Nanobody mutations against a bacterial acyl dehydratase

The target is an acyl dehydratase from Pseudomonadota: MATLEEIYHTCLYWDELEVGTEFSTAGRTITEADVVGFAGLTADFNRAHVDEEFAQQGPFGKRIAHGLLVASISVGLATRSMVHQLIETTQIAVMENTIKFVKPTLIGDTIHVDISVIEKRETSNPKRGVTIFRRLTKNQKGETLIDSRVVYLMKTRSITECLS

The starting nanobody, numbered sequentially rather than by an antibody scheme: QVQLQESGGGLVQPGGSLTLSCAASGYTFDIGVIGWFRQAPGKENEGVAAIFRYVNRTTYADSVKGRFTISRDNAKDTVYLRMNSLKPEDTAIYYCASIPDEAVRRGLFEYWGQGTQVTVSS

In silico complex, binder last:
Amino acid sequence: MATLEEIYHTCLYWDELEVGTEFSTAGRTITEADVVGFAGLTADFNRAHVDEEFAQQGPFGKRIAHGLLVASISVGLATRSMVHQLIETTQIAVMENTIKFVKPTLIGDTIHVDISVIEKRETSNPKRGVTIFRRLTKNQKGETLIDSRVVYLMKTRSITECLS
Amino acid sequence: QVQLQESGGGLVQPGGSLTLSCAASGYTFDIGVIGWFRQAPGKENEGVAAIFRYVNRTTYADSVKGRFTISRDNAKDTVYLRMNSLKPEDTAIYYCASIPDEAVRRGLFEYWGQGTQVTVSS
């Protein structure tokens, strides 16, 4: 590299993401503080999340994390991945996030997200394209907790410069 | 945590070819970019080439474009620098270095190898 700044200014456009690209995020442990904080933030005080006596009698035997808390943390993990950093300035919008909750997340689980590009579509505007990611949130045992499909609208390559 | 080991240096005649290897070990999941730097006697380190881990993106210094090729074997966590049409001014200690996955936007090479000598002379 001629300078470190060339890497610093690198970005990816829609044209440059390939179907089949796979990457993963760092791990993140889900804590009781996360669950309590999310309940307070959202007012989702469903007893399955906040009442251990109630949850012990339920199907999972203990309190579980809110599905949307874990999904939100999964988004955060994805945004810190290399690929998502490289598209930060070329993404236009997240158009759709379809979230399937496959298994509960327990307090103490360590999650990470395995991400792949599963589809690309052209649009009627040649300066824009659609990229579809699949995100699998997995626990420390390799079990899938969340299976989501995320639809991004992205810029196509029509300029030579990423955001300065 | 990430350890980088260069190999493949040596003495070569002008116009010759040489391939350097950079093998990564340790916590290799945290590698976003691997690059090659060189330091000639009495000169500053200069960037030579770099390759991104998850995307088909490479970059080269102007002085080596068309002569050097960087590539990667993800199964072996190894990056290669194939150097063709070598000139005396390519003589240097060559280092590989890596940027952690989360640091790609900062461009900070945090892990460095020990270096391998390349000498181009007749």
């Amino acid at each position: 590299m001629a300078t470190l700044e060339e890497i610093y200014h690198t970005c990816l456009y829609w044209d440059e993401l390939e179907v089949g690209t796979e990457f993963s995020t760092a791990g993140r442990t889900i804590t009781e503080a996360d669950v309590v904080g999310f309940a307070g933030l959202t007012a989702d005080f469903n007893r399955a999340h906040v009442d251990e006596e109630f949850a012990q009698q339920g199907p999972f035997g203990k309190r579980i994390a809110h599905g949307l808390l874990v999904a939100s943390i999964s988004v955060g993990l994805a945004t810190r991945s290399m690929v998502h950093q490289l598209i930060e300035t070329t993404q236009i919008a997240v158009m759709e996030n379809t979230i399937k909750f496959v298994k509960p997340t327990l307090i103490g689980d360590t999650i990470h997200v395995d991400i792949s590009v599963i589809e690309k579509r052209e649009t009627s505007n040649p300066k824009r394209g659609v990229t579809i990611f699949r995100r699998l949130t997995k626990n420390q045992k390799g079990e899938t907790l969340i299976d989501s499909r995320v639809v991004y609208l992205m810029k196509t390559r029509s300029i030579t410069e990423c955001l300065s | 945590q990430v350890q980088l080991q260069e190999s493949g240096g040596g003495l070569v005649q002008p116009g010759g070819s040489l391939t350097l290897s950079c093998a990564a070990s340790g916590y290799t999941f945290d590698i976003g970019v691997i690059g090659w730097f060189r330091q000639a006697p009495g000169k500053e380190n200069e960037g030579v080439a770099a390759i991104f881990r998850y995307v088909n993106r490479t970059t080269y210094a102007d002085s080596v474009k068309g002569r050097f090729t960087i590539s990667r074997d993800n199964a072996k966590d190894t990056v290669y620098l194939r150097m063709n049409s070598l000139k005396p001014e390519d003589t240097a200690i060559y280092y590989c270095a890596s940027i952690p996955d989360e640091a790609v936007r900062r461009g900070l090479f945090e892990y460095w190898g020990q270096g391998t000598q390349v000498t181009v002379s007749s």

All structures and binding effects here are computed predictions, not laboratory measurements.

1. What happens with tyrosine in place of Phe52 and isoleucine in place of Val55, both in the nanobody's CDR2? Phe52 rests against target Ile7, Thr10, Met82 and Leu86, and Val55 against target Leu12. Predicted affinity rises, and this design becomes the current lead. The pose shifts: Tyr52 meets target Tyr8, Met82 and Leu86 and hydrogen-bonds to the His9 backbone, while Ile55 stays on Leu12. The added hydroxyl and larger hydrophobic side chain may both help.

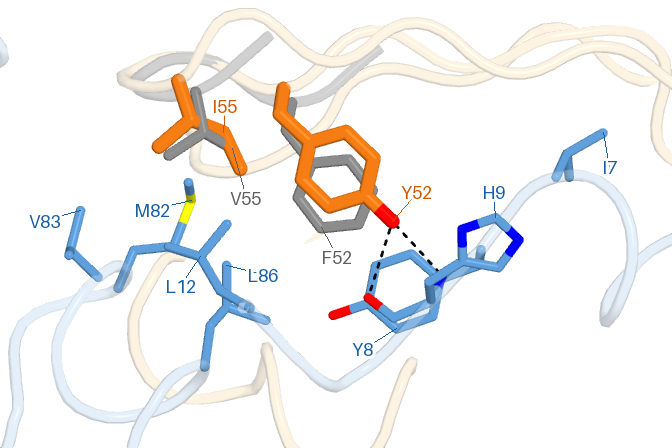
Tyrosine in place of Phe52 and isoleucine in place of Val55, with old side chains gray, new ones orange, and target Tyr8, His9, Leu12 and Met82 blue. Throughout, dashed lines are the polar contacts of just the one model drawn; a bond that most other predictions lack is treated as absent in the text.

2. How does the current lead respond to phenylalanine in place of Tyr52 and tyrosine in place of CDR3's Arg105? Tyr52 bonds to the target's His9 backbone; Arg105 touches target Gln85 and forms a salt bridge with Glu88. Predicted affinity falls sharply. Phe52 keeps the nonpolar contacts and Tyr105 still reaches Gln85, but the His9 bond and salt bridge disappear, which probably explains the loss.

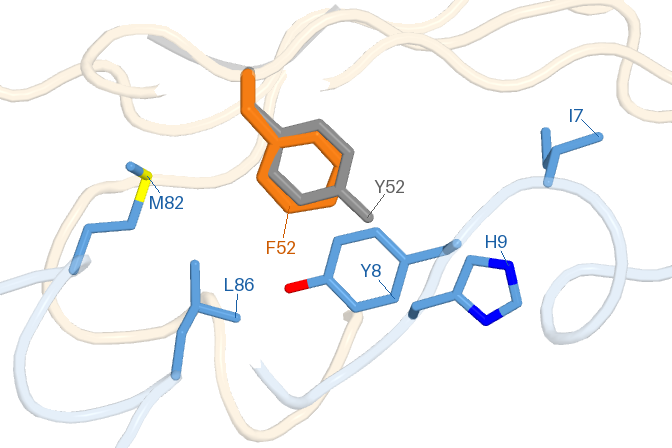
Phenylalanine in place of Tyr52, near target Tyr8, His9 and Met82.

3. What about glutamine in place of Arg57 in CDR2, with threonine in place of Val104 in CDR3? Arg57 bonds to the backbone of target His9 and Cys11 and pairs with Glu16; Val104 lies against target Met82, Gln85 and Leu86. There is a steep fall in predicted affinity, and no reliable pose emerges. Removing a charge or putting a hydroxyl into a largely nonpolar contact could each be responsible.

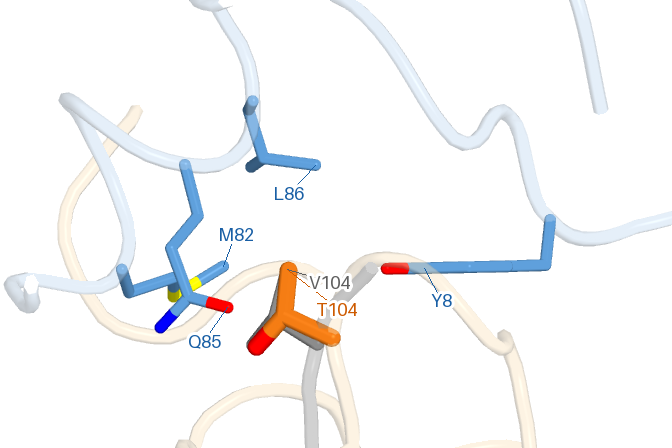
Threonine in place of Val104, with target Met82, Gln85 and Leu86.

4. What does threonine in place of Ile55 do alone? The isoleucine sits against target Leu12. Predicted affinity falls a long way, leaving the binding mode uncertain. Valine, similar to threonine in size, made this contact in the starting design, so polarity is the likelier problem.

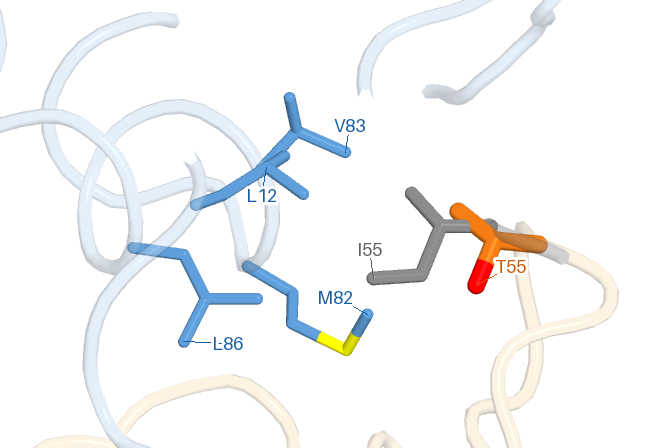
Threonine in place of Ile55, overlaid on the earlier pose beside target Leu12.

5. What follows from valine in place of CDR1's Gly32 and tyrosine in place of CDR3's Gly107? The glycines only graze target Met82 and Tyr8, respectively. Predicted affinity falls heavily, with no trustworthy placement of the nanobody. Either position may need glycine's small size or backbone freedom.

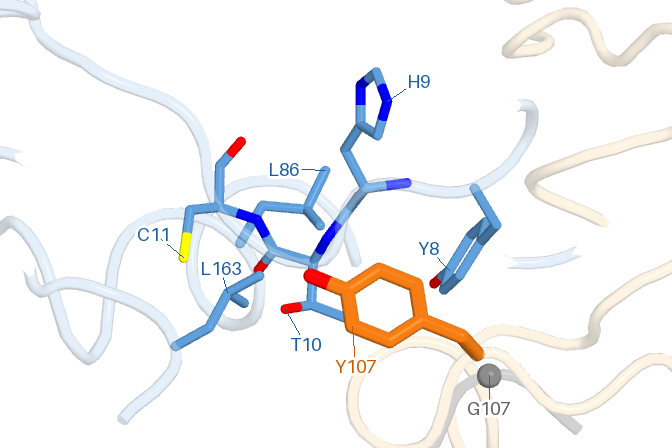
Tyrosine in place of Gly107, overlaid on the earlier pose near target Tyr8, His9 and Thr10.

6. What if phenylalanine in place of Tyr52 comes with serine in place of Arg105? The original residues supply the bond to target His9 and the salt bridge to target Glu88. Predicted affinity falls, though less than in round 2. Both interactions vanish again, but Ser105 adds a hydrogen bond to Gln85. Only position 105 distinguishes the two variants, so a small polar residue seems better tolerated there than tyrosine.

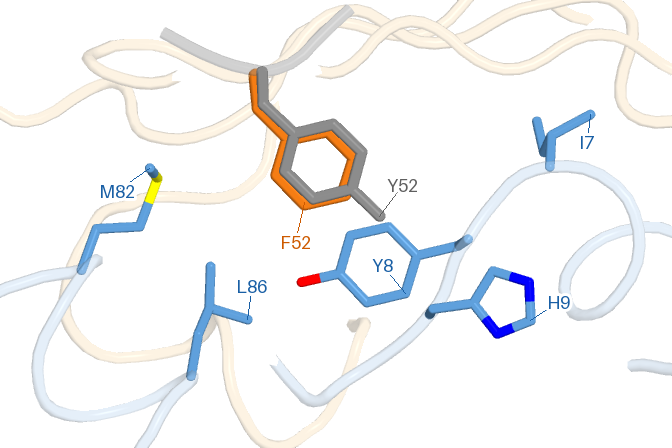
Phenylalanine in place of Tyr52, among target Ile7, His9 and Leu86.

7. What is the effect of glutamine in place of Asp101 in CDR3? The aspartate touches target Met82, and its backbone bonds to target Gln85. Predicted affinity rises, giving a new current lead. Gln101 keeps both contacts, while nanobody Phe29 gains target Thr25 and Ala26. Shedding a charge beside methionine may help, although the local contacts do not explain the gain.

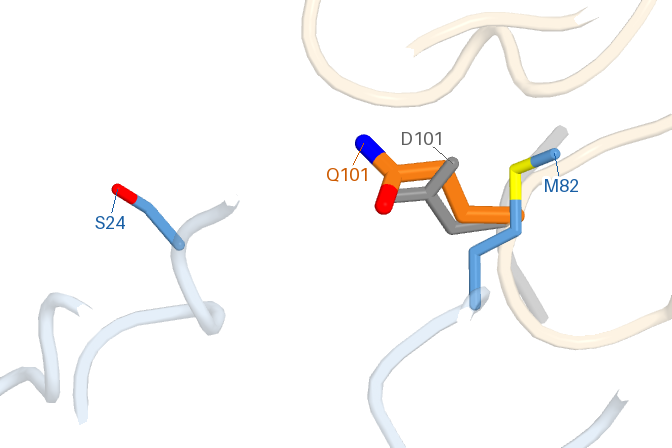
Glutamine in place of Asp101, beside target Ser24 and Met82.

8. How does CDR3 take arginine in place of Ile99 and tryptophan in place of Val104? Ile99 leans on target Tyr8, and Val104 on target Met82, Gln85 and Leu86. The fall in predicted affinity is large, and no dependable pose remains. A charge at one hydrophobic contact or a bulky ring at the other could disrupt the fit.

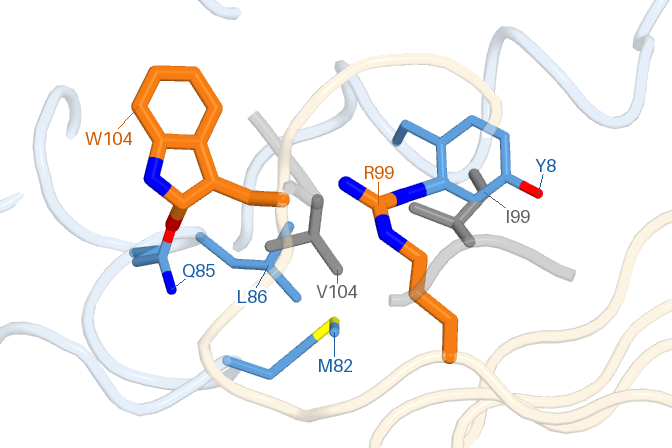
Arginine in place of Ile99 and tryptophan in place of Val104, with target Tyr8, Met82, Gln85 and Leu86.

9. What comes of lysine in place of CDR2's Thr58 and asparagine in place of CDR3's Ala103? Thr58 has no consistent target contact, and Ala103 only brushes target Gln85. Predicted affinity rises, and both mutations join the current lead. Lys58 still makes no lasting contact, and Asn103 just skims target Tyr8 and Gln85. The nanobody's framework, however, gains contacts with the target's N-terminus: Phe37 with Met1, and Glu44 and Asn45 with Ala2. Any benefit therefore looks indirect.

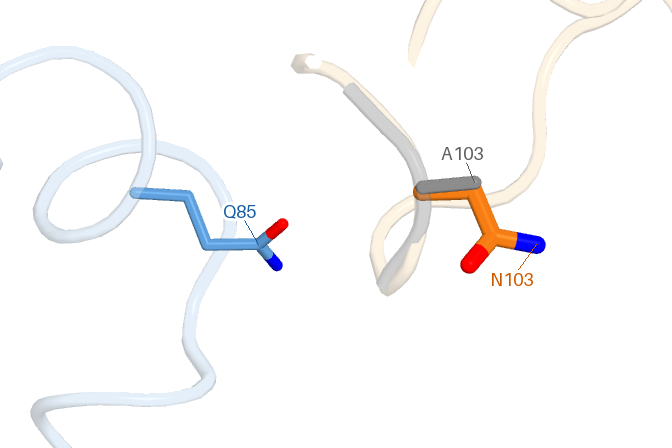
Asparagine in place of Ala103, near target Gln85.

10. How does CDR2 fare with phenylalanine in place of Tyr54 and aspartate in place of Thr59? Tyr54 covers target Phe23, Met82 and Val83; Thr59 touches target Ile7 and His9 and bonds to the Ile7 backbone. Predicted affinity falls steeply. Phe54 retains only Phe23, Asp59 only touches Ile7, and the new N-terminal contacts go. Poorer packing or the lost bond could be the cause.

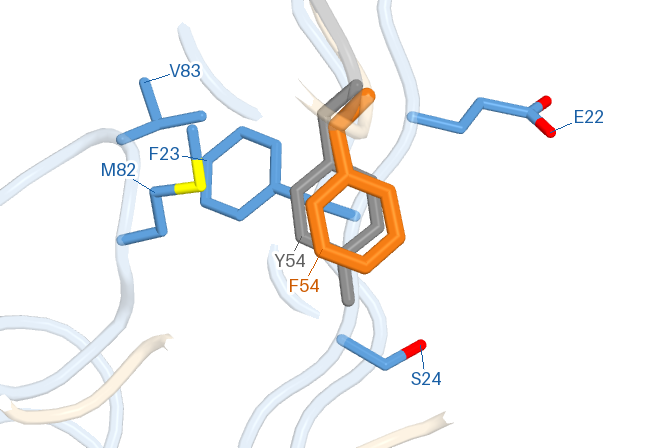
Phenylalanine in place of Tyr54, with target Phe23, Met82 and Val83.

11. What about valine in place of Ile55 and tyrosine in place of CDR3's Phe109? These residues contact target Leu12 and Leu4, respectively. Predicted affinity falls far below the current lead's. Val55 still touches Leu12, but Tyr109 trades Leu4 for target Tyr8, and framework contacts with the N-terminus are lost. The hydroxyl may suit Leu4 poorly, though the smaller valine could also contribute.

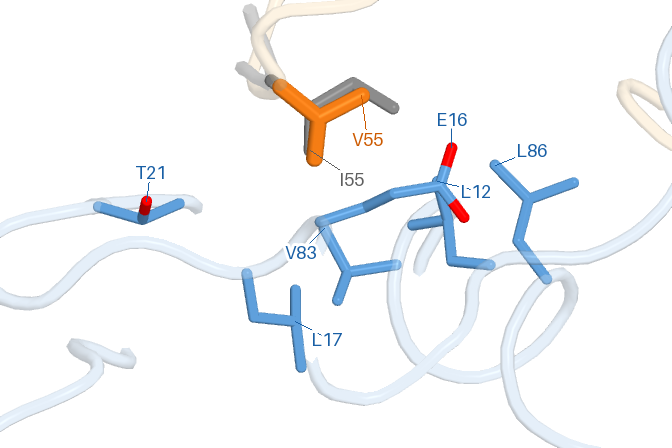
Valine in place of Ile55, near target Leu12, Val83 and Leu86.

12. What does methionine in place of Tyr54 do? The tyrosine spans target Phe23, Met82 and Val83. This single mutation brings a large fall in predicted affinity. Met54 holds only Met82, suggesting that a flexible chain covers this hydrophobic patch less well than tyrosine's ring.

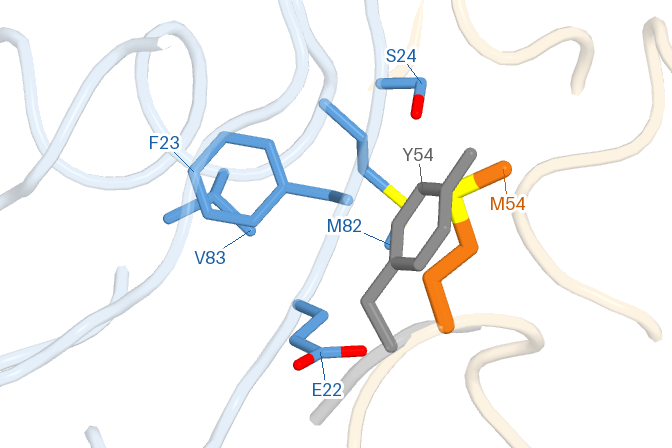
Methionine in place of Tyr54, beside target Phe23, Met82 and Val83.

13. What happens with serine in place of Tyr52 and glutamine in place of neighboring Arg53? Tyr52 now bonds to the backbone of target Ile7 and His9 and rests on Met82, which Arg53 hardly reaches. Predicted affinity falls sharply. Both new residues merely brush Met82. Serine has a hydroxyl, but probably lacks the reach for tyrosine's bonds.

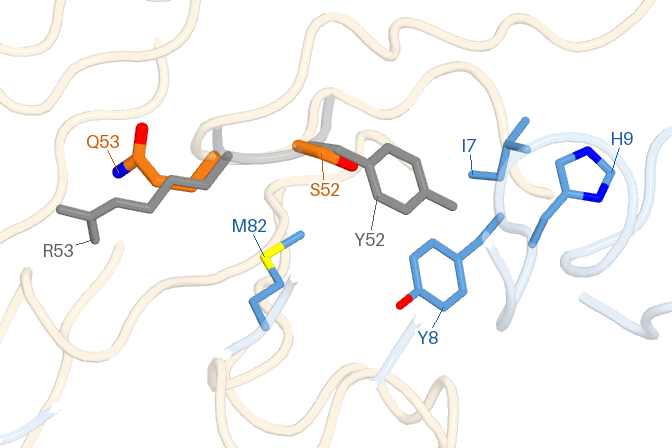
Serine in place of Tyr52 and glutamine in place of Arg53, with target Ile7, His9 and Met82.

14. What is the result of asparagine in place of Arg57? The arginine ties together the target's His9 and Cys11 backbone and Glu16, despite the like charge of target Arg157 nearby. Predicted affinity falls greatly. Asn57 touches Glu16 but forms neither the salt bridge nor the backbone bonds, suggesting that length and positive charge matter here.

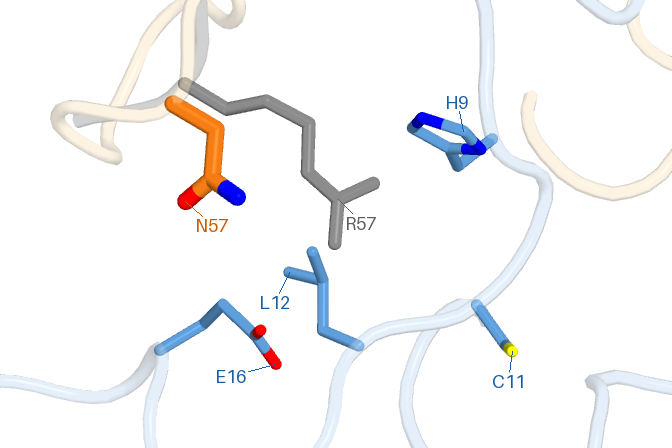
Asparagine in place of Arg57, near target His9, Cys11 and Glu16.

15. How about tyrosine in place of Arg57 and asparagine in place of Arg105? Arg57 engages target His9, Cys11 and Glu16; Arg105 here bonds to target Tyr8, Thr10 and Leu163, touches Gln85 and pairs with Glu88. A steep fall in predicted affinity follows. Tyr57 hydrogen-bonds to His9 and Asn105 to Glu88, but these neutral contacts apparently cannot replace the arginines' salt bridges and backbone bonds.

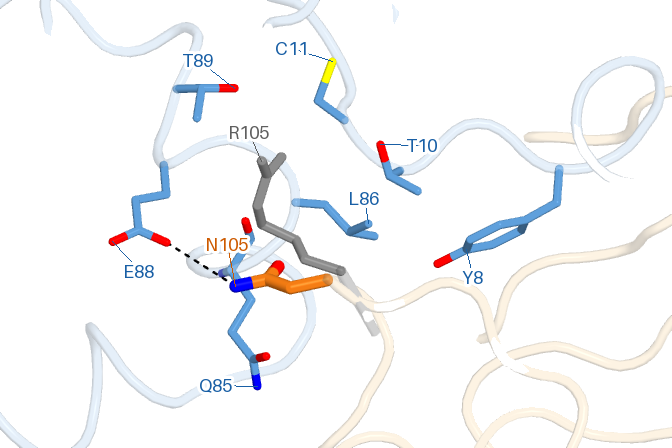
Asparagine in place of Arg105, with target Tyr8, Thr10, Gln85 and Glu88.

16. What do leucine in place of CDR2's Ala50 and valine in place of Gln101 bring? Ala50 meets target Ile7, and Gln101 meets target Met82 and Gln85. Predicted affinity falls. Val101 keeps those contacts and Leu50 adds target Tyr8, but nanobody Phe37 loses target Met1 and Leu4. The larger leucine may displace nearby packing, though valine's share is unknown.

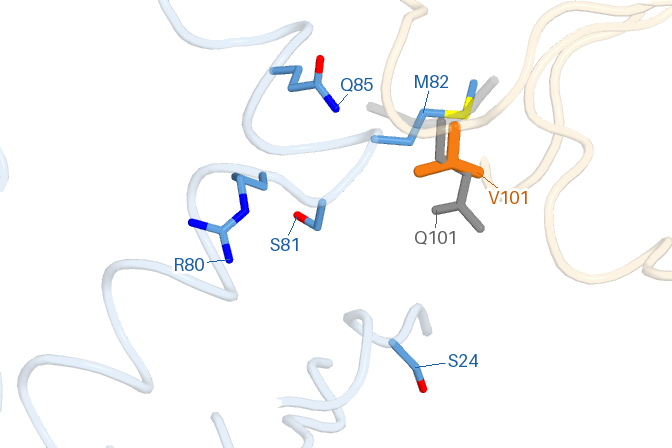
Valine in place of Gln101, near target Met82 and Gln85.

17. What follows from threonine in place of Arg57 and glutamate in place of Gly107? Arg57 holds target His9, Cys11 and Glu16, while Gly107 lightly touches target Tyr8. Predicted affinity falls heavily. Thr57 only grazes target Leu12; Glu107 contacts target Tyr8 and Thr10 but lies near Glu5. Charge repulsion may compound the missing salt bridge.

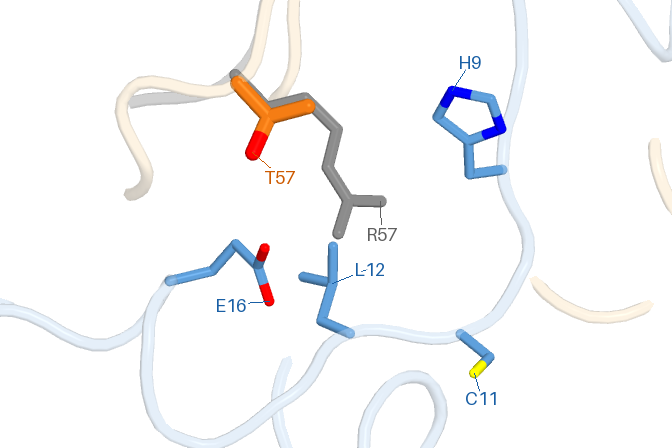
Threonine in place of Arg57, with target His9, Cys11, Leu12 and Glu16.

18. What happens with methionine in place of Tyr54 and leucine in place of Arg57? Tyr54 lies on target Phe23, Met82 and Val83, and Arg57 bonds to target His9, Cys11 and Glu16. Predicted affinity again falls a long way. Met54 misses Val83, and Leu57 touches target Leu12 and Glu16 without polar bonds. Hydrophobic contact seems a poor substitute for arginine's network.

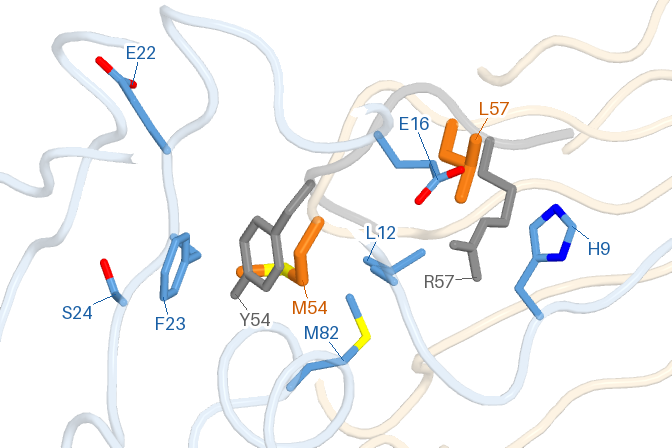
Methionine in place of Tyr54 and leucine in place of Arg57, with target Leu12, Glu16, Phe23 and Met82.

The best design comes from round 9 and carries Tyr52, Ile55, Lys58, Gln101 and Asn103. Its modelled interface is confident, and its predicted affinity is far above the starting design's: QVQLQESGGGLVQPGGSLTLSCAASGYTFDIGVIGWFRQAPGKENEGVAAIYRYINRKTYADSVKGRFTISRDNAKDTVYLRMNSLKPEDTAIYYCASIPQENVRRGLFEYWGQGTQVTVSS

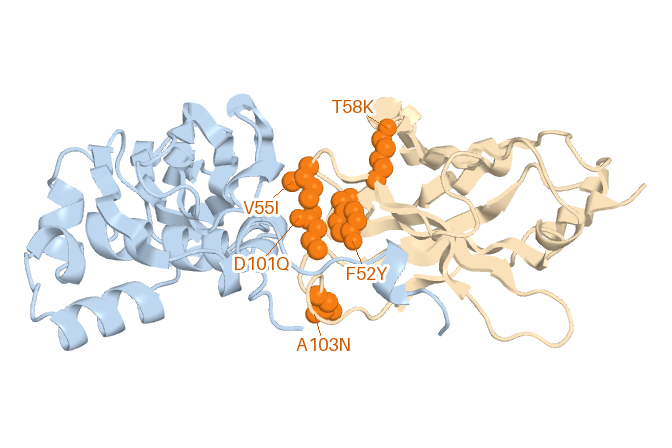
The final complex, with the target pale blue, the nanobody pale orange and side chains differing from the start as orange spheres.

Against this target, the predictions favor hydrophobic packing flanked by long polar side chains. In CDR2, they favor Tyr52 for its reach to the target's Ile7 and His9 backbone, Tyr54 over target Phe23, Met82 and Val83, nonpolar Ile55 on target Leu12, and Arg57 paired with target Glu16. In CDR3, they prefer glutamine to aspartate at 101. Evidence from paired mutations also supports compact, nonpolar Val104 by target Met82 and Leu86, Arg105 by target Glu88, and Ile99 and Phe109 on target Tyr8 and Leu4, with framework contacts holding the target's N-terminus.

The predictions argue against uncharged replacements for Arg57, a polar residue at 55 and methionine at 54. Less certainly, they discourage removing Tyr52's hydroxyl or Arg105's charge, and enlarging Gly32, Ala50, Val104 or Gly107.